Student: A methionine sits amid the strands and loops of this site on a bacterial hydroxyacylglutathione hydrolase. What does a nanobody need to fit around it?

The target is: MAHDLQLVPIPAFTDNYVWIVHDGRSALAVDPGDAQPVRRWLAERNVTLKAILITHHHADHTGGAVELAKETGATIFGPANEPLPRCDMPLHGDEVIDSPGDLPIAFTVIAVPGHTRGHIAYYGNGWLFCGDTLFSAGCGRLFEGTAEQLFASLERLKALPDDTAVCSAHEYTLKNLAFAECVEPDNDAIRDYRAWCESRRAANKPTLPSTIGREKAVNPFFRVERKTIGERLSEHFGTIATTPLERFRLLRAWRDRF

The starting nanobody is: QVQLQESGGGLVQAGDSLRLSCAASGRTLSEYTMGWFRQAPGKEREFVAASGKYKVYSDSVKGRFTISRNNAKNTVYLQMNSLKPEDTAVYYCVAYERRVPVGTGPGYPKVYWGQGTQVTVSS

Co-folded model of the target and the binder:
């Protein structure tokens, strides 16, 4: 009856992933910005969508949710402090969700403001669905929040176990690694990871999920306390940034222009 | 506009149980996601529990508190077991109106608040 839980990234748009968690019978979908690829996947596998988890309000994360919920009866979970088209179960950032989608999994909801004001992440079964807050080798742009908020949010995610799977919403890894190499040219972990990611993308395979442990080794936004990053920031900007937050702010500004 | 009235608060000792009630009037609560927040002195309001198709709890109360509802009585309940001094707070009932598109697109959910009921847990 019960099957092992499986995690599947479904490509949508240019570079989005809709993450599916399923047991071969029931499923949940994270950030289904496009209903069509999700609908096709469900039909091909004869799997019933029971829940939708929304991280934030941007249309490429929400655009298919209402349509899918109407067709399937799925419950929409989402951030209470985001302007969503529909939200059945509003979340505030400290809840535990038991068995969404009738799956044997519990999610801890984590508030991660920065990219958007009310952004949340879902953590359960060693999987982190972090939307646009954390990417492999990168982080989200600041559209609605402050650098202080995003940095604190990233530090909160960084504190999760090293083997946590980082299920980011976009395939940005290679672009982010180009920047990461620019920031830390002598970091062998970045070089090795980039080679692996290039091989994956050449075969049209995802680079995700990553892990928190990998991000600690390659993500410059997780590494702002390293002396070499402080030195690179001083060289690039012609100023001295001594605190991790100031380094984070400069690093985000550099990436935005990169 | 839905109106919410909490009752059942009081003074209890650590380890005791207490049941809060929230009566809704003005509208039927069957169309709302219902919940509870609490506010301790000098602190911000914090989420406790919500009941819609699913029940969700803050990590601090999961396993000790149970939210339930009786739609026929237009009432939501919070059963609080194994109370601790840190549960001392004013408890607020809330009704979360789901946004239903009527050709307008996304918006923030409306939240309606009760007056609050005091729960004090002595050690």
């Amino acid at each position: 009856m019960a099957h092992d839980l499986q995690l599947v990234p479904i490509p949508a748009f240019t570079d989005n992933y809709v993450w599916i968690v399923h047991d071969g019978r029931s499923a949940l979908a994270v950030d289904p910005g496009d209903a069509q690829p999700v609908r096709r996947w469900l039909a091909e596998r004869n799997v019933t969508l029971k829940a939708i988890l929304i991280t934030h309000h941007h249309a490429d994360h929400t655009g298919g949710a209402v349509e899918l919920a109407k067709e399937t009866g799925a419950t929409i979970f989402g951030p209470a402090n985001e302007p969503l088209p529909r939200c059945d179960m509003p979340l505030h950032g400290d809840e535990v969700i038991d068995s969404p989608g009738d799956l044997p999994i519990a999610f801890t909801v984590i508030a991660v403001p920065g990219h958007t004001r009310g952004h949340i992440a879902y953590y359960g079964n060693g999987w982190l669905f972090c939307g646009d807050t954390l990417f492999s080798a990168g982080c989200g742009r600041l559209f609605e929040g402050t650098a202080e908020q995003l940095f604190a949010s990233l530090e909160r995610l960084k504190a999760l176990p090293d083997d946590t799977a980082v299920c980011s919403a976009h395939e940005y890894t290679l672009k982010n690694l180009a920047f990461a190499e620019c920031v830390e040219p002598d970091n062998d972990a970045i070089r090795d990871y980039r080679a692996w990611c290039e091989s994956r993308r050449a075969a049209n395979k995802p680079t995700l999920p990553s892990t928190i442990g990998r991000e600690k080794a390659v993500n410059p936004f997780f590494r702002v306390e390293r002396k070499t990053i402080g030195e690179r920031l001083s060289e690039h900007f012609g100023t001295i940034a001594t605190t991790p937050l100031e380094r984070f702010r400069l690093l985000r500004a550099w990436r935005d222009r990169f | 506009q839905v109106q919410l009235q909490e009752s059942g608060g009081g003074l209890v000792q650590a380890g005791d149980s207490l049941r809060l009630s929230c009566a809704a009037s003005g509208r039927t609560l069957s169309e709302y996601t219902m919940g509870w927040f609490r506010q301790a002195p000098g602190k911000e309001r914090e989420f406790v529990a919500a009941s819609g198709k699913y029940k969700v709890y803050s990590d601090s109360v999961k396993g000790r508190f149970t939210i339930s509802r009786n739609n026929a009585k237009n009432t939501v309940y919070l059963q609080m077991n194994s109370l601790k001094p840190e549960d001392t707070a004013v408890y607020y009932c809330v009704a979360y109106e789901r946004r239903v598109p009527v050709g307008t697109g996304p918006g923030y959910p409306k939240v309606y608040w009760g007056q609050g009921t005091q729960v004090t847990v002595s050690s």

Tutor: Every structure and outcome here is computed rather than measured. Each round changes the best binder so far, called the reference. I mark target residues as such; all others are the binder's.

Student: Evaluate G52→F/Y96→A against the starting design.

Tutor: It probably underperforms by a wide margin, so the start remains the reference. G52 in CDR2 grazes target M89, and Y96 in CDR3 rests against target P90. The variant has no reliable placement. A ring may not fit where glycine sits, or alanine may leave a gap, but the two effects cannot be separated.

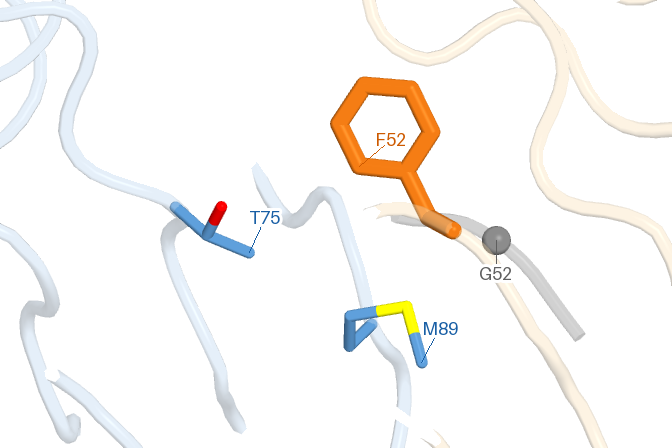
G52→F is shown near target T75 and M89, with the old side chain gray, the new one orange and target residues blue. These views use one predicted model apiece and draw its polar contacts as dashes; the text counts only contacts that most of the models share.

Student: Consider R98→Y/G107→R. Does it raise, lower or preserve binding?

Tutor: It raises predicted binding, and both CDR3 changes enter the reference. R98 lies against target D88, whereas Y98 meets target C87, plausibly a good partner for a ring. Position 107 keeps its backbone hydrogen bond to target L84, so that bond does not require glycine. Neither change earns the credit alone.

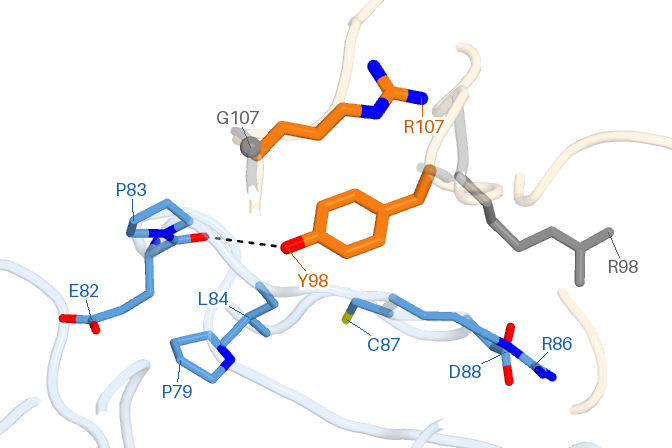
R98→Y/G107→R is shown with target L84, R86, C87 and D88.

Student: How does S58→A/T104→G alter recognition?

Tutor: Modelled recognition is essentially unchanged, and the reference stays. S58 in CDR2 brushes target D94 and E95, while alanine brushes only the first. Position 104 in CDR3 has no lasting contact either way, so little seems to be at stake.

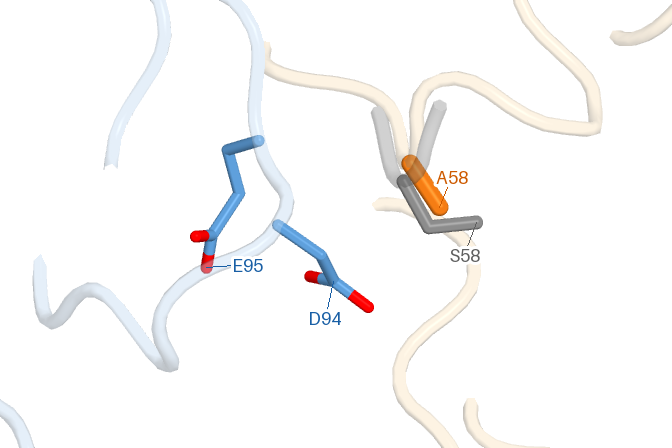
S58→A is shown beside target D94 and E95.

Student: Say what S58→A/Y108→P does to the interaction.

Tutor: It is predicted to loosen it greatly, and is dropped. Y108 in CDR3 spans target N81, E82 and P83. Proline reaches only the last, and R107 loses its backbone bond to target L84. A58 behaves as before, so I suspect the proline, which removes a broad ring and restricts the backbone.

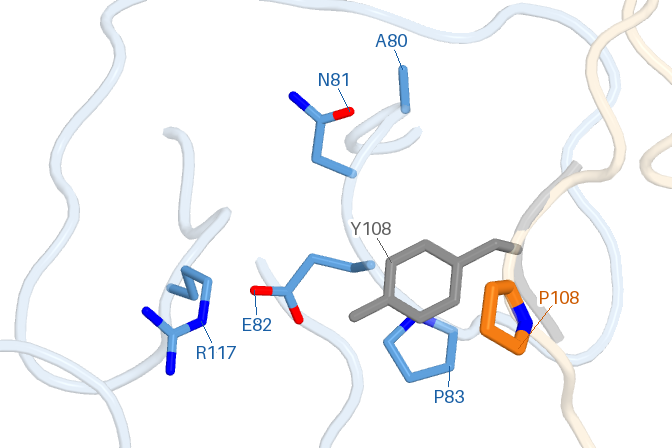
Y108→P is shown with target N81, E82 and P83.

Student: Does R99→P/Y108→P make the binder stick better?

Tutor: No, computed binding is far worse, so neither is kept. In CDR3, position 99 loses its faint touch on target R86, P108 only skims target P83, and the bond from R107 to target L84 disappears again. The repetition points toward P108, though P99 may add harm.

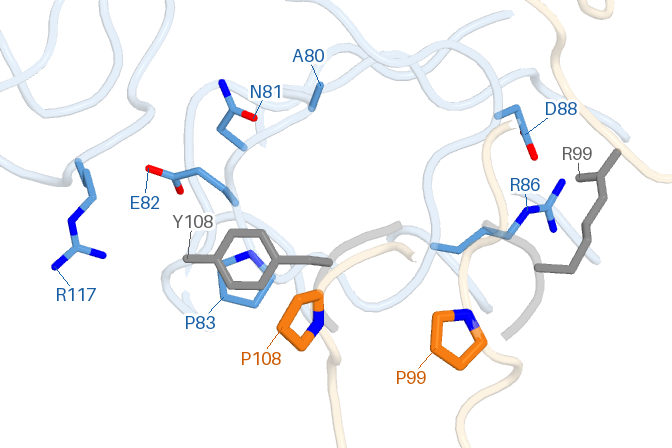
R99→P/Y108→P is shown with target N81, E82, P83 and R86.

Student: Evaluate L29→I/T33→V against the reference.

Tutor: It probably outperforms the reference, and replaces it. Both changes are in CDR1, where position 29 makes no steady contact in either form. T33 hydrogen-bonds to the backbone of target D88 and touches target M89; valine instead sits against target P90, a reasonable nonpolar match. Elsewhere, Y108 gains a hydrogen bond to target R117, and V56 loses contact with target I97. Which change helps is unresolved.

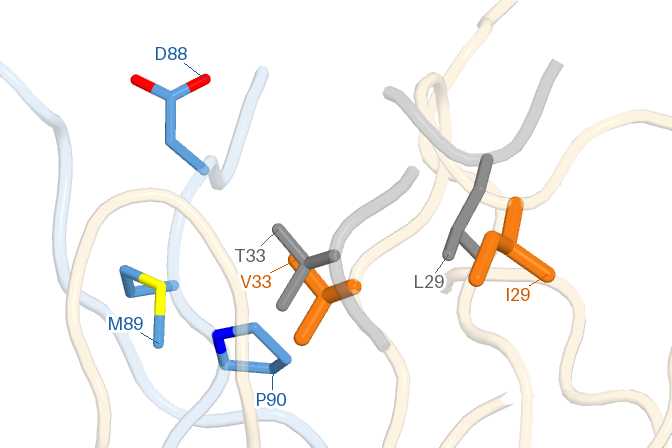
L29→I/T33→V is shown with target D88, M89 and P90.

Student: Consider T104→G/V111→L. Is binding raised, lowered or preserved?

Tutor: Raised, in the prediction, and both carry forward. Neither CDR3 position holds a steady target contact before or after. P109 now meets target A80, but Y108 loses its bond to target R117, and K53 approaches the similarly positive target R86. These contacts do not explain the gain; a shift in loop shape is one possibility.

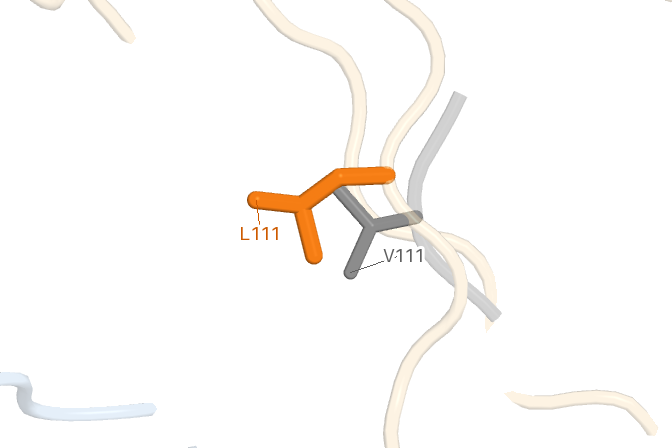
V111→L is shown with no target residue close enough to draw.

Student: How does V33→H/Y54→I alter recognition?

Tutor: Predicted recognition worsens sharply, and the reference stands. V33 touches target P90, while Y54 in CDR2 nestles against target T75, F77, M89 and P100 and hydrogen-bonds to the backbone of target G101. Neither replacement keeps a steady contact, and the binder sits differently. Isoleucine lacks tyrosine's ring and hydroxyl, and histidine may be too bulky or polar, so either could be responsible.

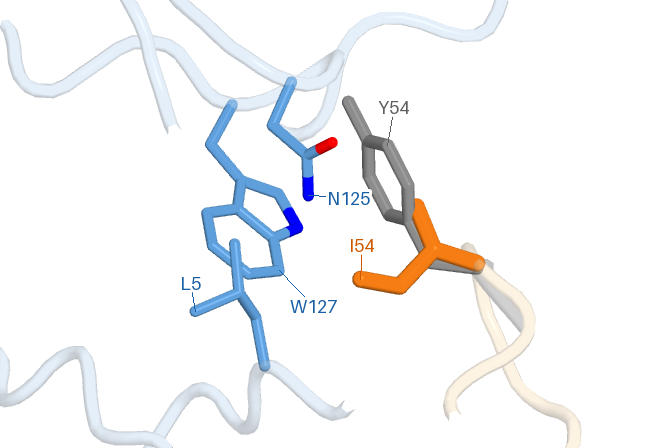
Y54→I is shown in an overlay with target L5, N125 and W127.

Student: Say what T28→S/S58→A does to the interaction.

Tutor: Nothing notable; the modelled interaction holds, and neither is adopted. Position 28 in CDR1 has no persistent contact as either residue, and position 58 skims target D94 and E95 with or without its hydroxyl, which appears dispensable.

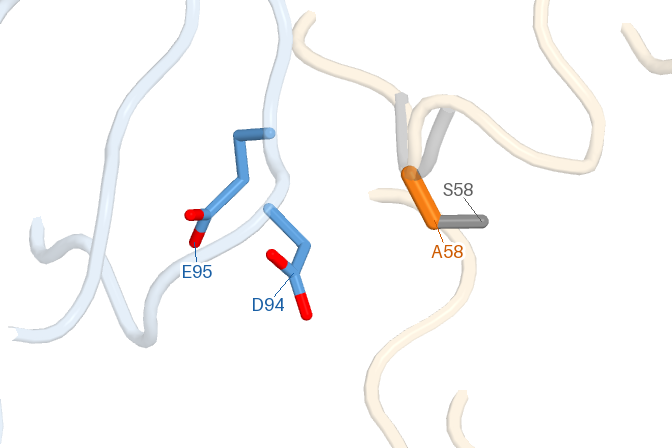
S58→A is shown next to target D94 and E95.

Student: Does Y96→N/R107→K make it stick better?

Tutor: No, expected binding is much worse, and the pair is discarded. In the reference, Y96 lies against target P90 and H92 and hydrogen-bonds to that histidine, while R107 bonds to the backbones of target L84 and P85. The variant cannot be placed with confidence. Asparagine lacks the ring, and lysine keeps arginine's charge with fewer hydrogen-bonding options. Both rounds replacing Y96 fare badly, suggesting that it matters, although neither isolates it.

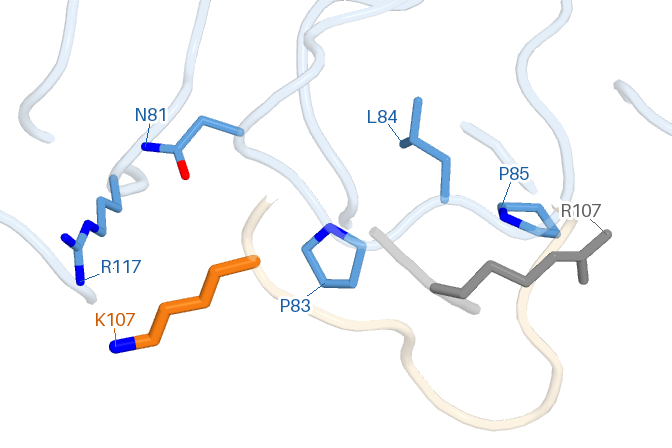
R107→K is shown in an overlay with target P83, L84 and P85.

Student: Evaluate V56→I/S58→A.

Tutor: It probably matches the reference, which stays. V56 in CDR2 contacts target M89, E95 and I97, and isoleucine retains only the methionine. A58 still grazes target D94 and E95, and Y108 regains its bond to target R117. The losses and gains may balance.

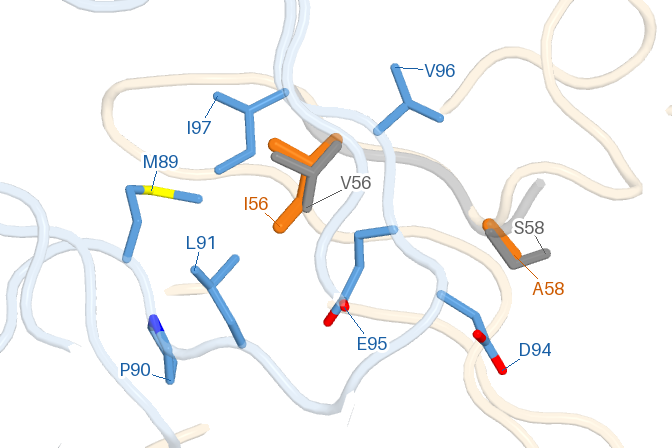
V56→I/S58→A is shown with target M89, D94, E95 and I97.

Student: Consider Y54→V/Y57→F. Does binding rise, fall or hold?

Tutor: It is predicted to fall steeply, so neither CDR2 change is kept. No trustworthy placement emerges. Y57 pairs with target V96 through its backbone, which phenylalanine could also do. Valine, however, could hardly cover the patch that Y54 occupies around target F77 and P100, making it the likelier cause.

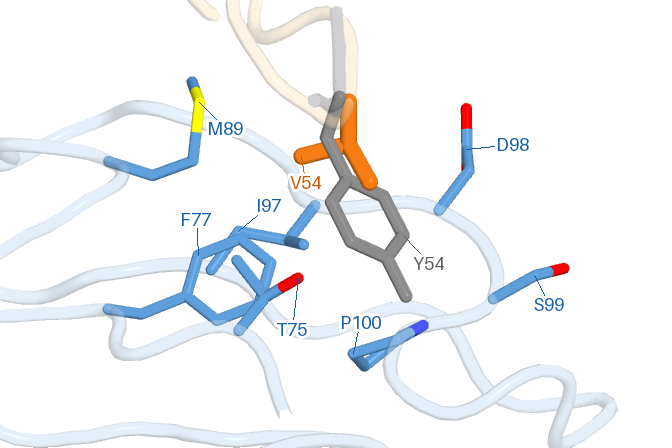
Y54→V is shown in an overlay with target T75, F77, M89 and P100.

Student: How does V56→L/Y98→S alter recognition?

Tutor: Computed recognition is about the same, and the reference is retained. Leucine preserves valine's contacts with target M89, E95 and I97. Serine gives up those of Y98 with target C87 and P90, while V33 picks up target M89. The ring at 98 therefore seems optional, at least alongside L56.

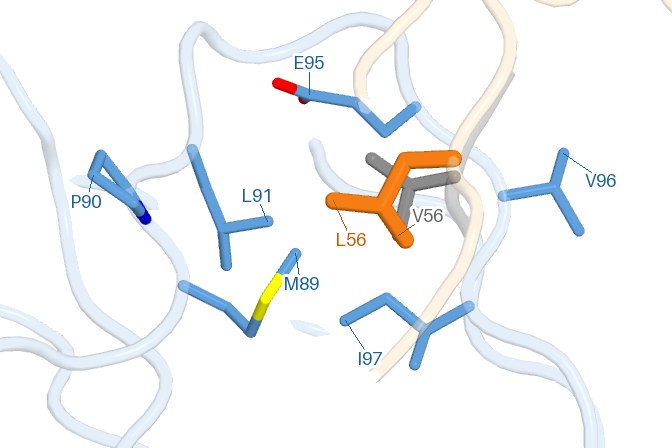
V56→L is shown with target M89, E95 and I97.

Student: Say what V33→K/V56→Y does to the interaction.

Tutor: It is expected to loosen it severely, and is set aside. V33 rests on target P90, and V56 on target M89, E95 and I97; with both replaced, no dependable complex emerges. A long charged chain and a large ring may each overfill a space suited to valine.

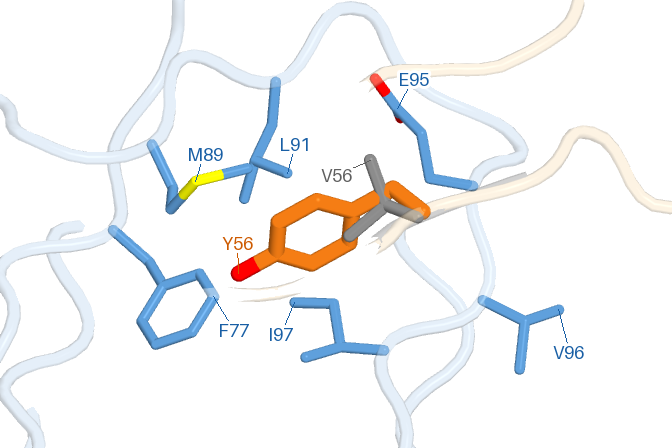
V56→Y is shown in an overlay with target F77, M89, E95 and I97.

Student: Which design comes out best overall?

Tutor: The one carrying L29→I/T33→V/R98→Y/T104→G/G107→R/V111→L. It is predicted to bind far better than the start, with a confidently modelled interface.

Its sequence is: QVQLQESGGGLVQAGDSLRLSCAASGRTISEYVMGWFRQAPGKEREFVAASGKYKVYSDSVKGRFTISRNNAKNTVYLQMNSLKPEDTAVYYCVAYEYRVPVGGGPRYPKLYWGQGTQVTVSS

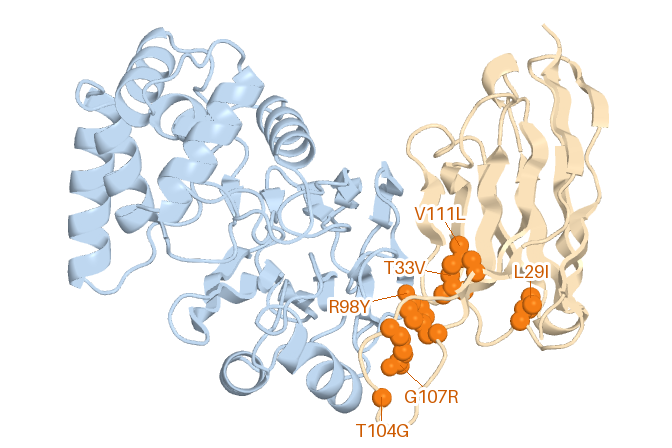
The final complex shows the target in pale blue and the binder in pale orange, with side chains that differ from the start as orange spheres.

Student: So what does this target want from a binder?

Tutor: The predictions favor tyrosines at three places: Y54 against target F77, M89 and P100, Y96 against target P90 and H92, and Y108 along target N81 to P83. They also favor modest nonpolar side chains near target M89 and P90, with valine at 33 and valine, isoleucine or leucine at 56.

The favored design keeps backbone bonds from Y57, D59 and R107 to target V96, D94 and L84, respectively. Its framework contributes too, with F37 and F47 against target H92 and a salt bridge from K62 to target D98, though no round tests those. Positions 28, 58 and 98 look more forgiving.

Because the changes come in pairs, preferences at single positions remain inferences. On that basis, the predictions favor avoiding smaller side chains at 54 and 96, bulky or charged replacements at 33, a large ring at 56, and proline at 108.